The starting design is a 113-residue nanobody modelled against an acyl-CoA thioesterase-like N-terminal HotDog domain-containing protein from Alphaproteobacteria. It sits across the target's helices and neighboring strands, touching them with its three CDR loops and part of its framework.

Target sequence: MSDDLLPTRGEQVQAFLGRTPFAQEIGMRCEVMGDEMTAIMPFQQKLIGNFTIQALHGGAIAAFLELTAMAQVYLVTEHLERPPRPINITIDYLRQGHAKDTFARATITKMGRRMCSVRAEAWQDERSKPVTSLLAHFKVSGD

Starting nanobody: QVQLQESGGGLVQAGGSLRLSCAASGNTSSNYFMGWYRQAPGKEREFVAAIVRGVFPFYADSVKGRFTISRDNAKNTVYLQMNSLKPEDTAVYYCASSFEAYWGQGTQVTVSS

Co-folded model of the target and the binder:
């Protein structure tokens, strides 16, 4: 039973991202609404990895998606005191990321007692045309 | 659980070079993010470099062009090659994995002028 002085789970997710140095380095933010969230990585020139074509750094996008998936699983696993740890991650680069803001969402595809399966996608212009996708499994037992 | 062990720190003259190593052991099969952070006296810990999936390096602006991160996936070891060192690079350097869930003990780098 929460009271008004205790942080909500959404606030706990925000606090996690706020004290994660790499999330701050890439400018990551999230908007939490209930058990859903949308993450944003606002464009910064330092995120460009290929200056000739002005393409976003693959490492920035990959980390953004991993953090998005981790945050989404944390959001819906209130029994965990700390963000869950990944067991396995697969990332596919589908389209070139351009010099603009990037958005991401993660979807829980299976929630078990010990493991959670997650799919995430990052997009810039149209959600239906993601630039990068992630499939991951997180340990949700313990703590 | 993952254990991280840094090595390669020391004293070096400005303009010199050092190579740091971070060996990861334990359950490393999911360790797709490894990074280096540093903390100078009286300052907050700051990001230096990270390598994602062993192939995608990312650097703080202050070290870009001077430092190179790489990973030997077979050895679960990440390296930070630090060239053209400056006194302001003096700090304890920490290796971290899984977005700062696991930290090493730190290795001191001191750059004299």

Numbering runs sequentially along each chain, not by an antibody scheme. The binder's Phe33 (CDR1), Phe47 (framework), Phe58 (CDR2) and Phe99 (CDR3) gather around Phe22 on a target helix, while binder Ser30, Tyr32 and Arg53 follow the target strand from Pro86 to Ile91. All structures and binding changes here are computed predictions, not measurements. Each variant is made from the current lead, initially this starting design.

What happens with Phe58Arg in CDR2 and Phe99Ile in CDR3?

Result: The pair is computed to be unfavorable. In the current lead, Phe58 lies against target Phe22, Glu25, Ile26, Leu47 and His57, and binder Phe99 against target Phe22, Ala63, Glu66 and Leu67. Removing rings from these largely nonpolar patches probably costs packing, though the variant's pose is uncertain.

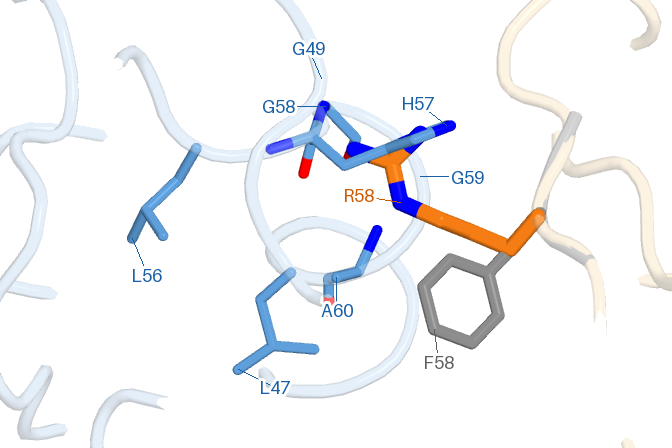
Phe58Arg laid onto the earlier pose, with the old side chain gray, the new one orange, and target residues including Leu47 and His57 blue. In every panel, a dashed line is a polar contact in that particular model; the discussion ignores those that don't recur across predictions.

How do Phe33Ser, Arg53Phe, Phe56Tyr and Phe99Glu fare together?

Result: They are predicted to destabilize the complex greatly. Binder Phe33 and Phe99 both touched target Phe22, and CDR2's Arg53 hydrogen-bonded to the backbone of target Ile89. No reliable pose emerges, but a glutamate at 99 might be repelled by target Glu66.

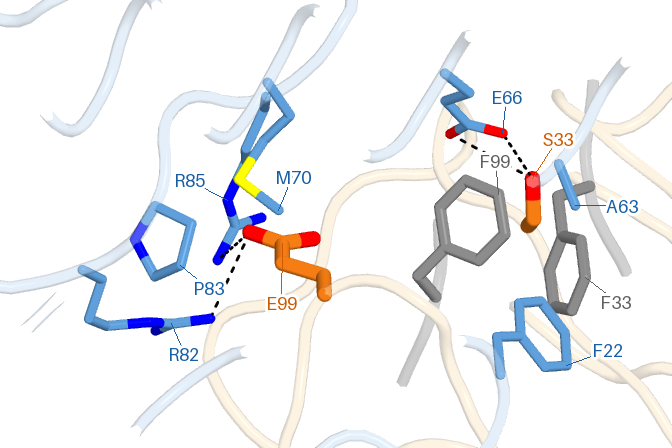
Phe99Glu and Phe33Ser with target Phe22, Ala63 and Glu66.

What about Phe33Tyr, Phe56Ile, Phe58Tyr and Glu100Arg?

Result: This variant is computed to be strongly unfavorable. CDR2's Phe56 rested on target Gly58, Gly59 and Tyr93, and CDR3's Glu100 hydrogen-bonded to the backbone of target Phe22. Isoleucine may cover flat, glycine-rich surface poorly, but without a dependable pose the cause stays open.

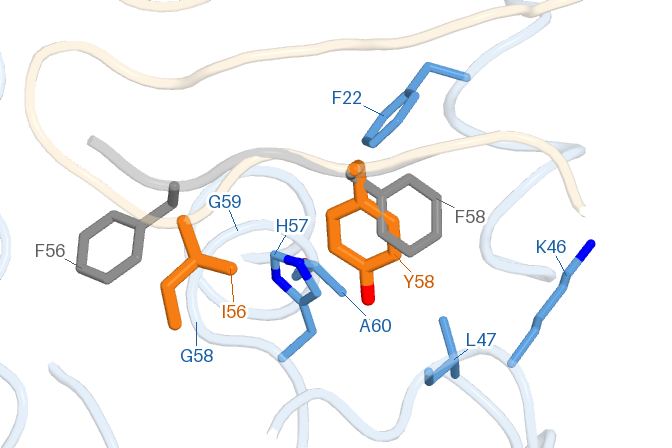
Phe58Tyr and Phe56Ile laid onto the earlier pose, with target Phe22, Leu47 and His57.

What follows from Ser29Tyr, Tyr32Phe and Phe33Tyr in CDR1, plus Phe56Glu?

Result: A large destabilization is predicted. Binder Ser29 only grazed target Ile87, while binder Tyr32 lay on target Asn88 and Ile89. The new contacts are unresolved, though putting a charge where the binder's Phe56 ring packed is a plausible cost.

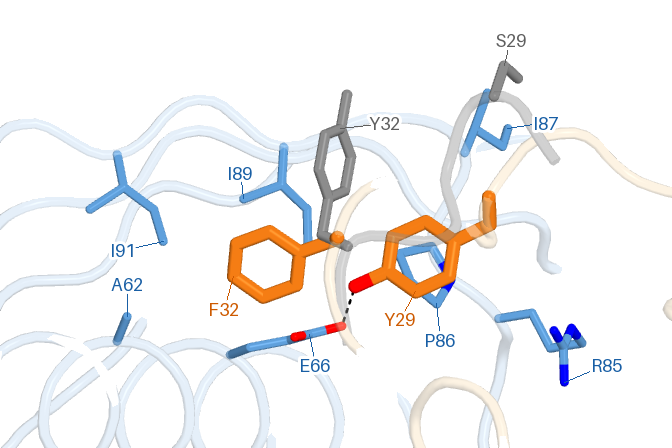
Tyr32Phe and Ser29Tyr with target Ile87, Ile89 and Ile91.

How does the complex respond to Pro57Leu and Phe99Gln?

Result: The edits are computed to be highly unfavorable. The backbone of CDR2's Pro57 hydrogen-bonded to target His57. Leucine may loosen that loop, and polar glutamine may suit target Phe22 and Leu67 poorly, but the variant cannot be placed with confidence.

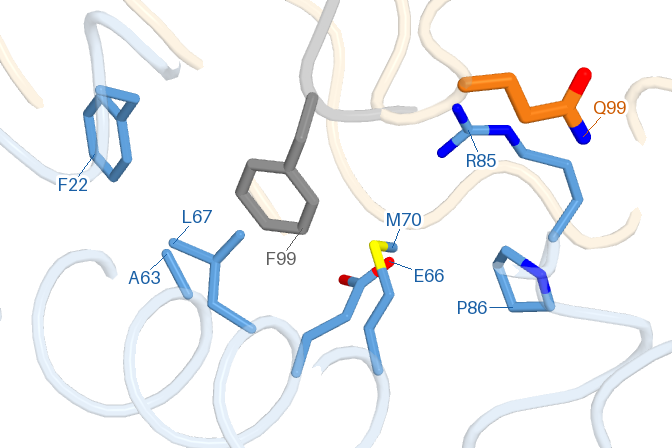
Phe99Gln laid onto the earlier pose, with target Phe22, Glu66 and Leu67.

What do Ser29Met and Phe99Arg do?

Result: They are predicted to destabilize the complex severely. Arginine could in principle pair with target Glu66, but no trustworthy pose supports that. Since binder Ser29 contributed little contact, the missing ring at 99 is the likelier cause.

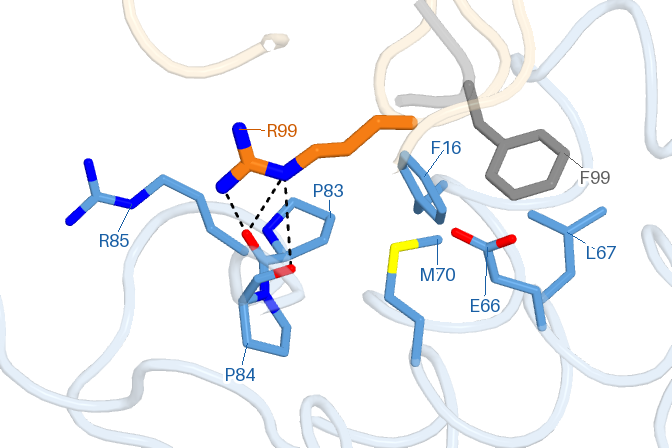
Phe99Arg with target Glu66, Leu67 and Met70.

What comes of Tyr32Asn, Phe58Ala, Glu100Arg and Tyr102Asn?

Result: The combination is computed to be very unfavorable. CDR3's Tyr102 only brushed target Arg85, whereas binder Phe58 covered a broad patch that alanine is probably too small to fill. The pose is uncertain, and no single edit can be blamed.

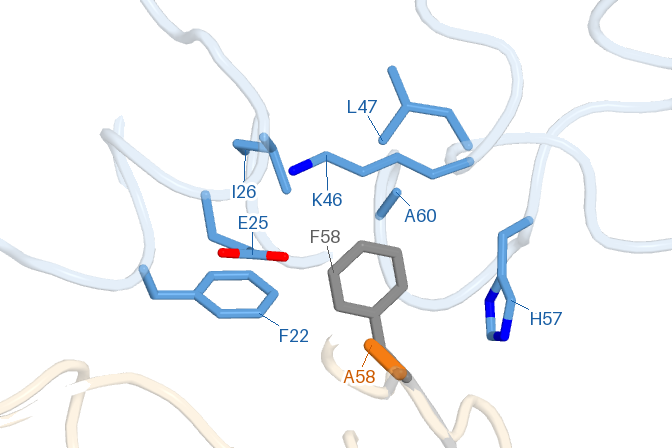
Phe58Ala laid onto the earlier pose, with target Phe22, Ile26 and Leu47.

What if Tyr32Asn is paired with Ser30Arg in CDR1?

Result: The pair is computed to be roughly neutral, and the starting design remains the current lead. Binder residue 30 shifts its hydrogen bond from the backbone of target Pro86 to that of Ile87, and now touches target Asn88. Binder Asn32 holds no steady contact, and the links from binder Arg53 to target Ile91 and binder Pro57 to target His57 disappear. The new arginine may offset these losses.

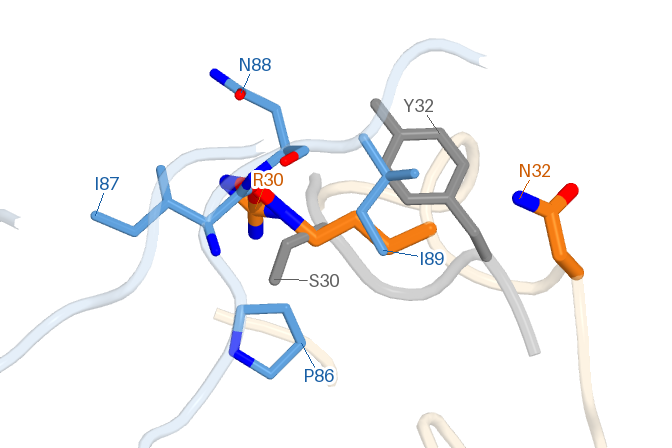
Ser30Arg and Tyr32Asn with target Pro86 through Ile89.

How do Glu100Met and Ala101Ile in CDR3 fare?

Result: They are predicted to stabilize the complex, and this variant becomes the current lead. Binder Ala101 hardly reached target Arg85, but isoleucine settles against target Met70, Pro83 and Arg85. Binder Phe33 also gains target Ala63, and binder Ser98 gains target Pro86, while binder Tyr32 leaves target Asn88. The new Met100 gives up glutamate's hydrogen bond and finds no steady partner, so added nonpolar packing at 101 is the likelier, though unisolated, explanation.

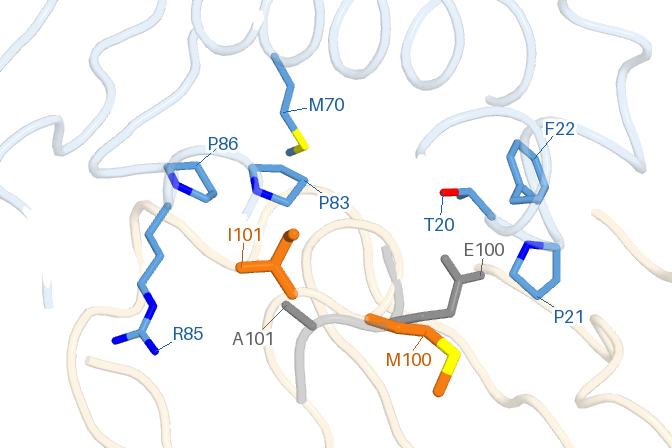
Ala101Ile and Glu100Met with target Pro21, Met70, Pro83 and Arg85.

What is the effect of Tyr32Phe and Pro57His?

Result: It is computed to be strongly unfavorable. In the current lead, Tyr32 touches target Ile89 and Ile91, and binder Pro57 bonds to target His57. Losing the hydroxyl or proline's rigidity could matter, but the pose is too doubtful to tell.

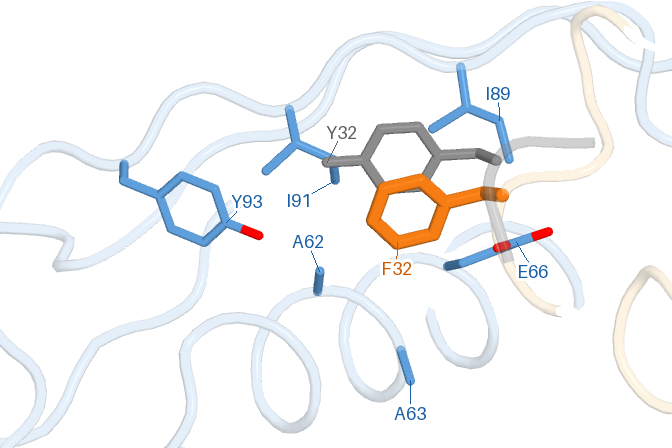
Tyr32Phe with target Glu66, Ile89 and Ile91.

What about Val55Tyr and Tyr59Lys in CDR2?

Result: These edits are predicted to destabilize the complex greatly. Binder Val55 had no lasting contact, and binder Tyr59 only skimmed target Glu25. Those contacts do not explain the loss, and the variant has no reliable pose.

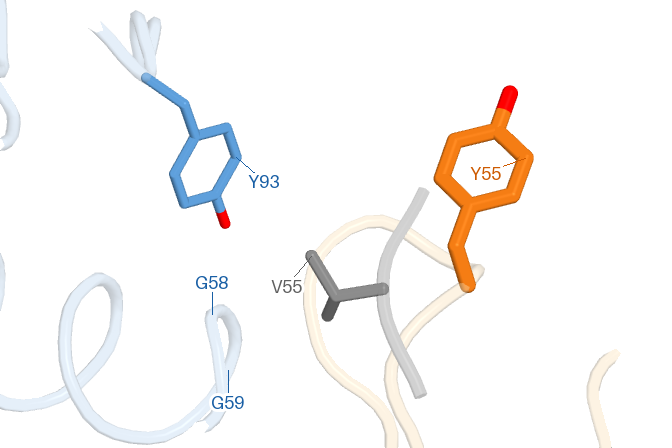
Val55Tyr laid onto the earlier pose, with target Gly58, Gly59 and Tyr93.

What happens with Ser29Asn and Tyr32Thr?

Result: The pair is computed to be favorable and is carried into the current lead. Binder Asn29 grazes target Ile87 through Ile89 just as serine did. Binder Thr32 keeps target Ile89 but loses Ile91. A smaller residue may let CDR1 sit more comfortably, although the contacts show no clear reason for the gain.

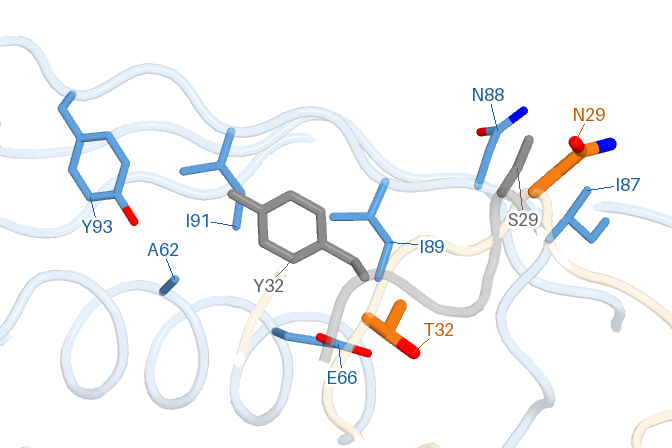
Tyr32Thr and Ser29Asn with target Ile87, Asn88, Ile89 and Ile91.

How does the complex respond to Phe33Tyr and Arg53Ile?

Result: A large destabilization is predicted. Binder Tyr33 keeps target Phe22 but loses Ala63, and residue 53 trades packing on target Ile91 for a faint touch on Gly59. Elsewhere in CDR2, Phe56, Pro57 and Phe58 lose their contacts with target Tyr93, His57 and Ile26, respectively. This suggests a loosened loop, which a new contact from binder Met100 to target Thr20 does not make up for.

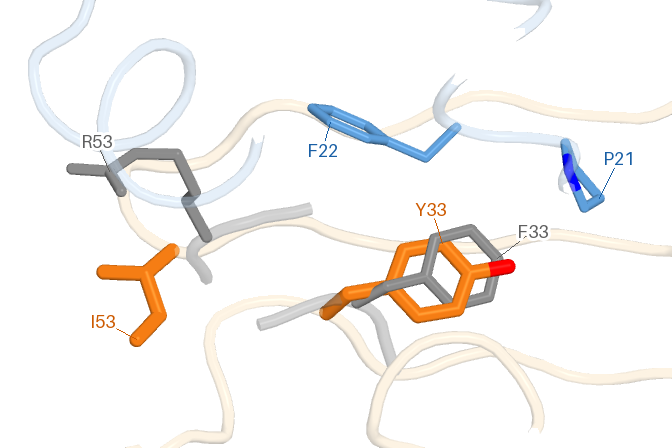
Arg53Ile and Phe33Tyr with target Pro21 and Phe22, the old binder laid onto the new pose.

What if Phe33Tyr and Arg53Ile come with Val55Gly and Met100Glu?

Result: This set is predicted to stabilize the complex, and all four edits enter the current lead. Binder Tyr33 again touches target Phe22, but binder Ile53 now rests on target Gly59. Binder Asn27 gains a hydrogen bond to the backbone of target Ile87, and binder Thr32 and Val52 reach target Ala63 and Phe22, respectively. In exchange, binder Phe47 leaves target Phe22, and binder Phe56 leaves target Gly59 and Tyr93.

The contrast with the previous variant comes from Val55Gly, Met100Glu or both, yet neither changes its own contacts: residue 55 has no steady partner, and residue 100 stays on target Pro21. Glycine may allow a CDR2 turn that accommodates the other edits.

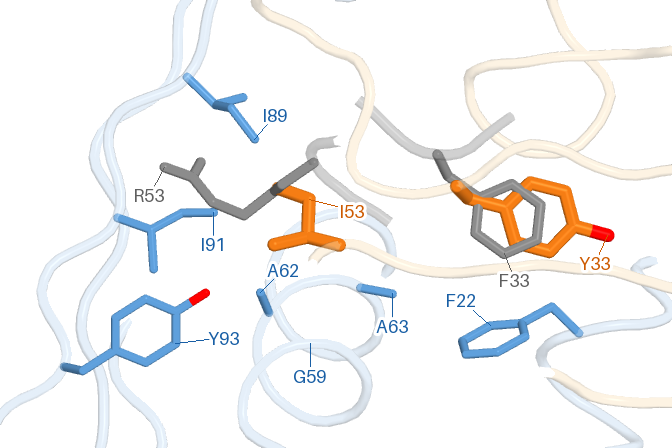
Arg53Ile and Phe33Tyr with target Phe22, Gly59, Ala63 and Ile91.

What follows from Ser30Ile, Thr32Phe, Phe58Trp and Glu100Arg?

Result: The variant is computed to be highly unfavorable. In the current lead, Thr32 nestles against target Ala62, Ala63 and Glu66 and hydrogen-bonds to that glutamate, which a phenylalanine side chain cannot do. Tryptophan at 58 might also crowd target Phe22, Ile26 and Leu47. Both ideas are tentative because the pose is unresolved.

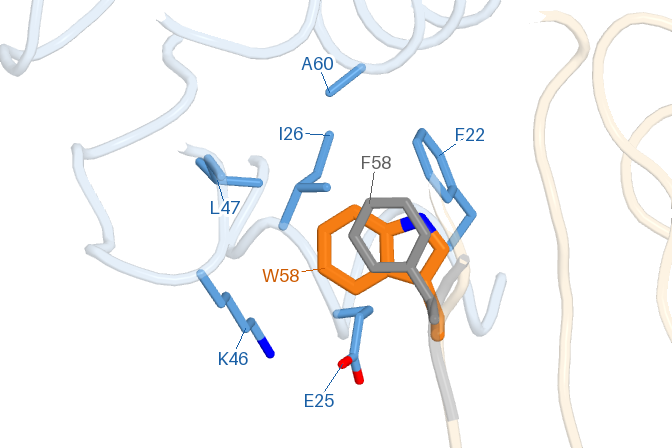
Phe58Trp with target Phe22, Ile26 and Leu47.

What do Thr32Tyr and Ile53Gly do?

Result: Together they are predicted to destabilize the complex severely. Binder Tyr32 lies on target Ile89 and Ile91 and bonds to the Ile89 backbone, abandoning threonine's helix contacts. Binder Gly53 loses target Gly59. Binder Phe56 also parts from target Lys46 and Gly49, and binder Tyr102 loses its hydrogen bond to target Pro86, suggesting a shift across the interface.

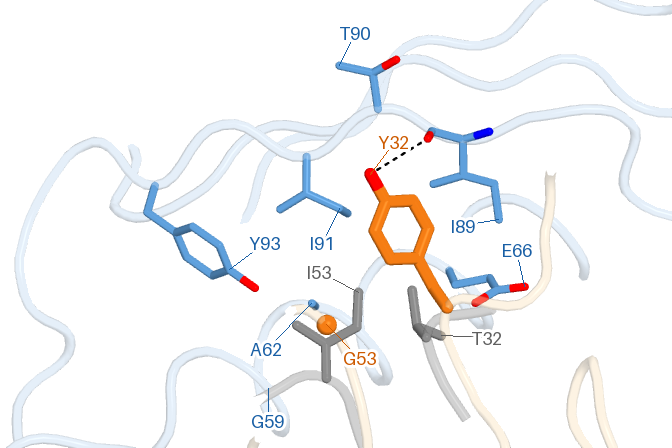
Thr32Tyr and Ile53Gly with target Gly59, Glu66, Ile89 and Ile91.

How do Tyr59Thr and Tyr102Leu fare?

Result: They are computed to be unfavorable, so the current lead stands. Either residue at 59 only skims target Glu25. Binder Tyr102 lay against target Arg85 and Pro86 and bonded to the Pro86 backbone, whereas leucine merely brushes Arg85. That loss probably outweighs a new hydrogen bond from the backbone of binder Thr32 to target Glu66.

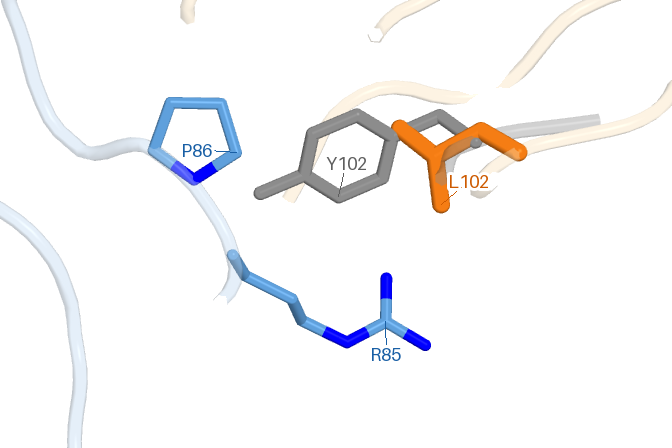
Tyr102Leu with target Arg85 and Pro86.

The best design overall carries Ser29Asn, Tyr32Thr, Phe33Tyr, Arg53Ile, Val55Gly and Ala101Ile, with position 100 back at its original glutamate. It is computed to be far more favorable than the start, and its interface is predicted with confidence.

Final nanobody: QVQLQESGGGLVQAGGSLRLSCAASGNTNSNTYMGWYRQAPGKEREFVAAIVIGGFPFYADSVKGRFTISRDNAKNTVYLQMNSLKPEDTAVYYCASSFEIYWGQGTQVTVSS

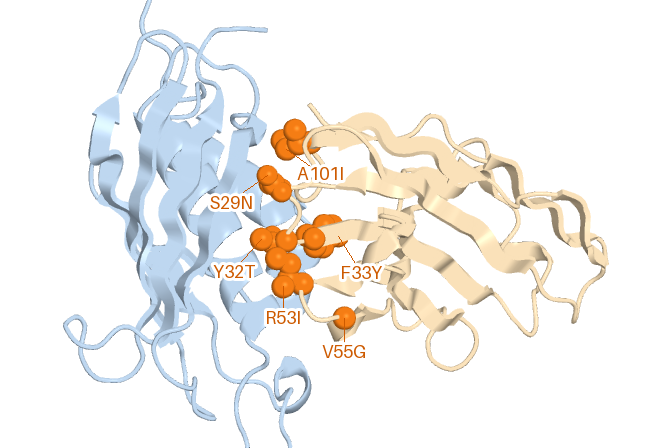
The whole final complex, with the target pale blue, the binder pale orange and side chains that differ from the start as orange spheres.

For this target, the predictions favor an aromatic core around its Phe22. Binder Phe58 extends that core to target Ile26 and Leu47, and binder Phe99 to target Ala63, Leu67 and Met70, with binder Tyr33 and Val52 alongside. Binder Phe56 covers target Lys46 through Gly49 and His57, while framework Tyr37 and Phe47 cover target Pro21.

Around the core, the predictions favor a small hydrogen-bonding residue such as threonine at binder position 32, facing target Glu66, and a branched nonpolar one at 101, against target Met70. Binder Asn27 and Tyr102 supply hydrogen bonds to the backbone of the target strand. Binder Tyr33 and Ile53 are favored only in the variant that also has Gly55 and Glu100, so these four are best kept as a set.

The predictions disfavor every variant that replaces binder Phe56, Pro57, Phe58 or Phe99, introduces an aromatic ring at 32 or swaps one there, or puts arginine at 100. Each of those edits comes with others, and most such variants have uncertain poses, so the recurring pattern is firmer evidence than any single case. It favors keeping the aromatic core intact and refining the fit at its edges.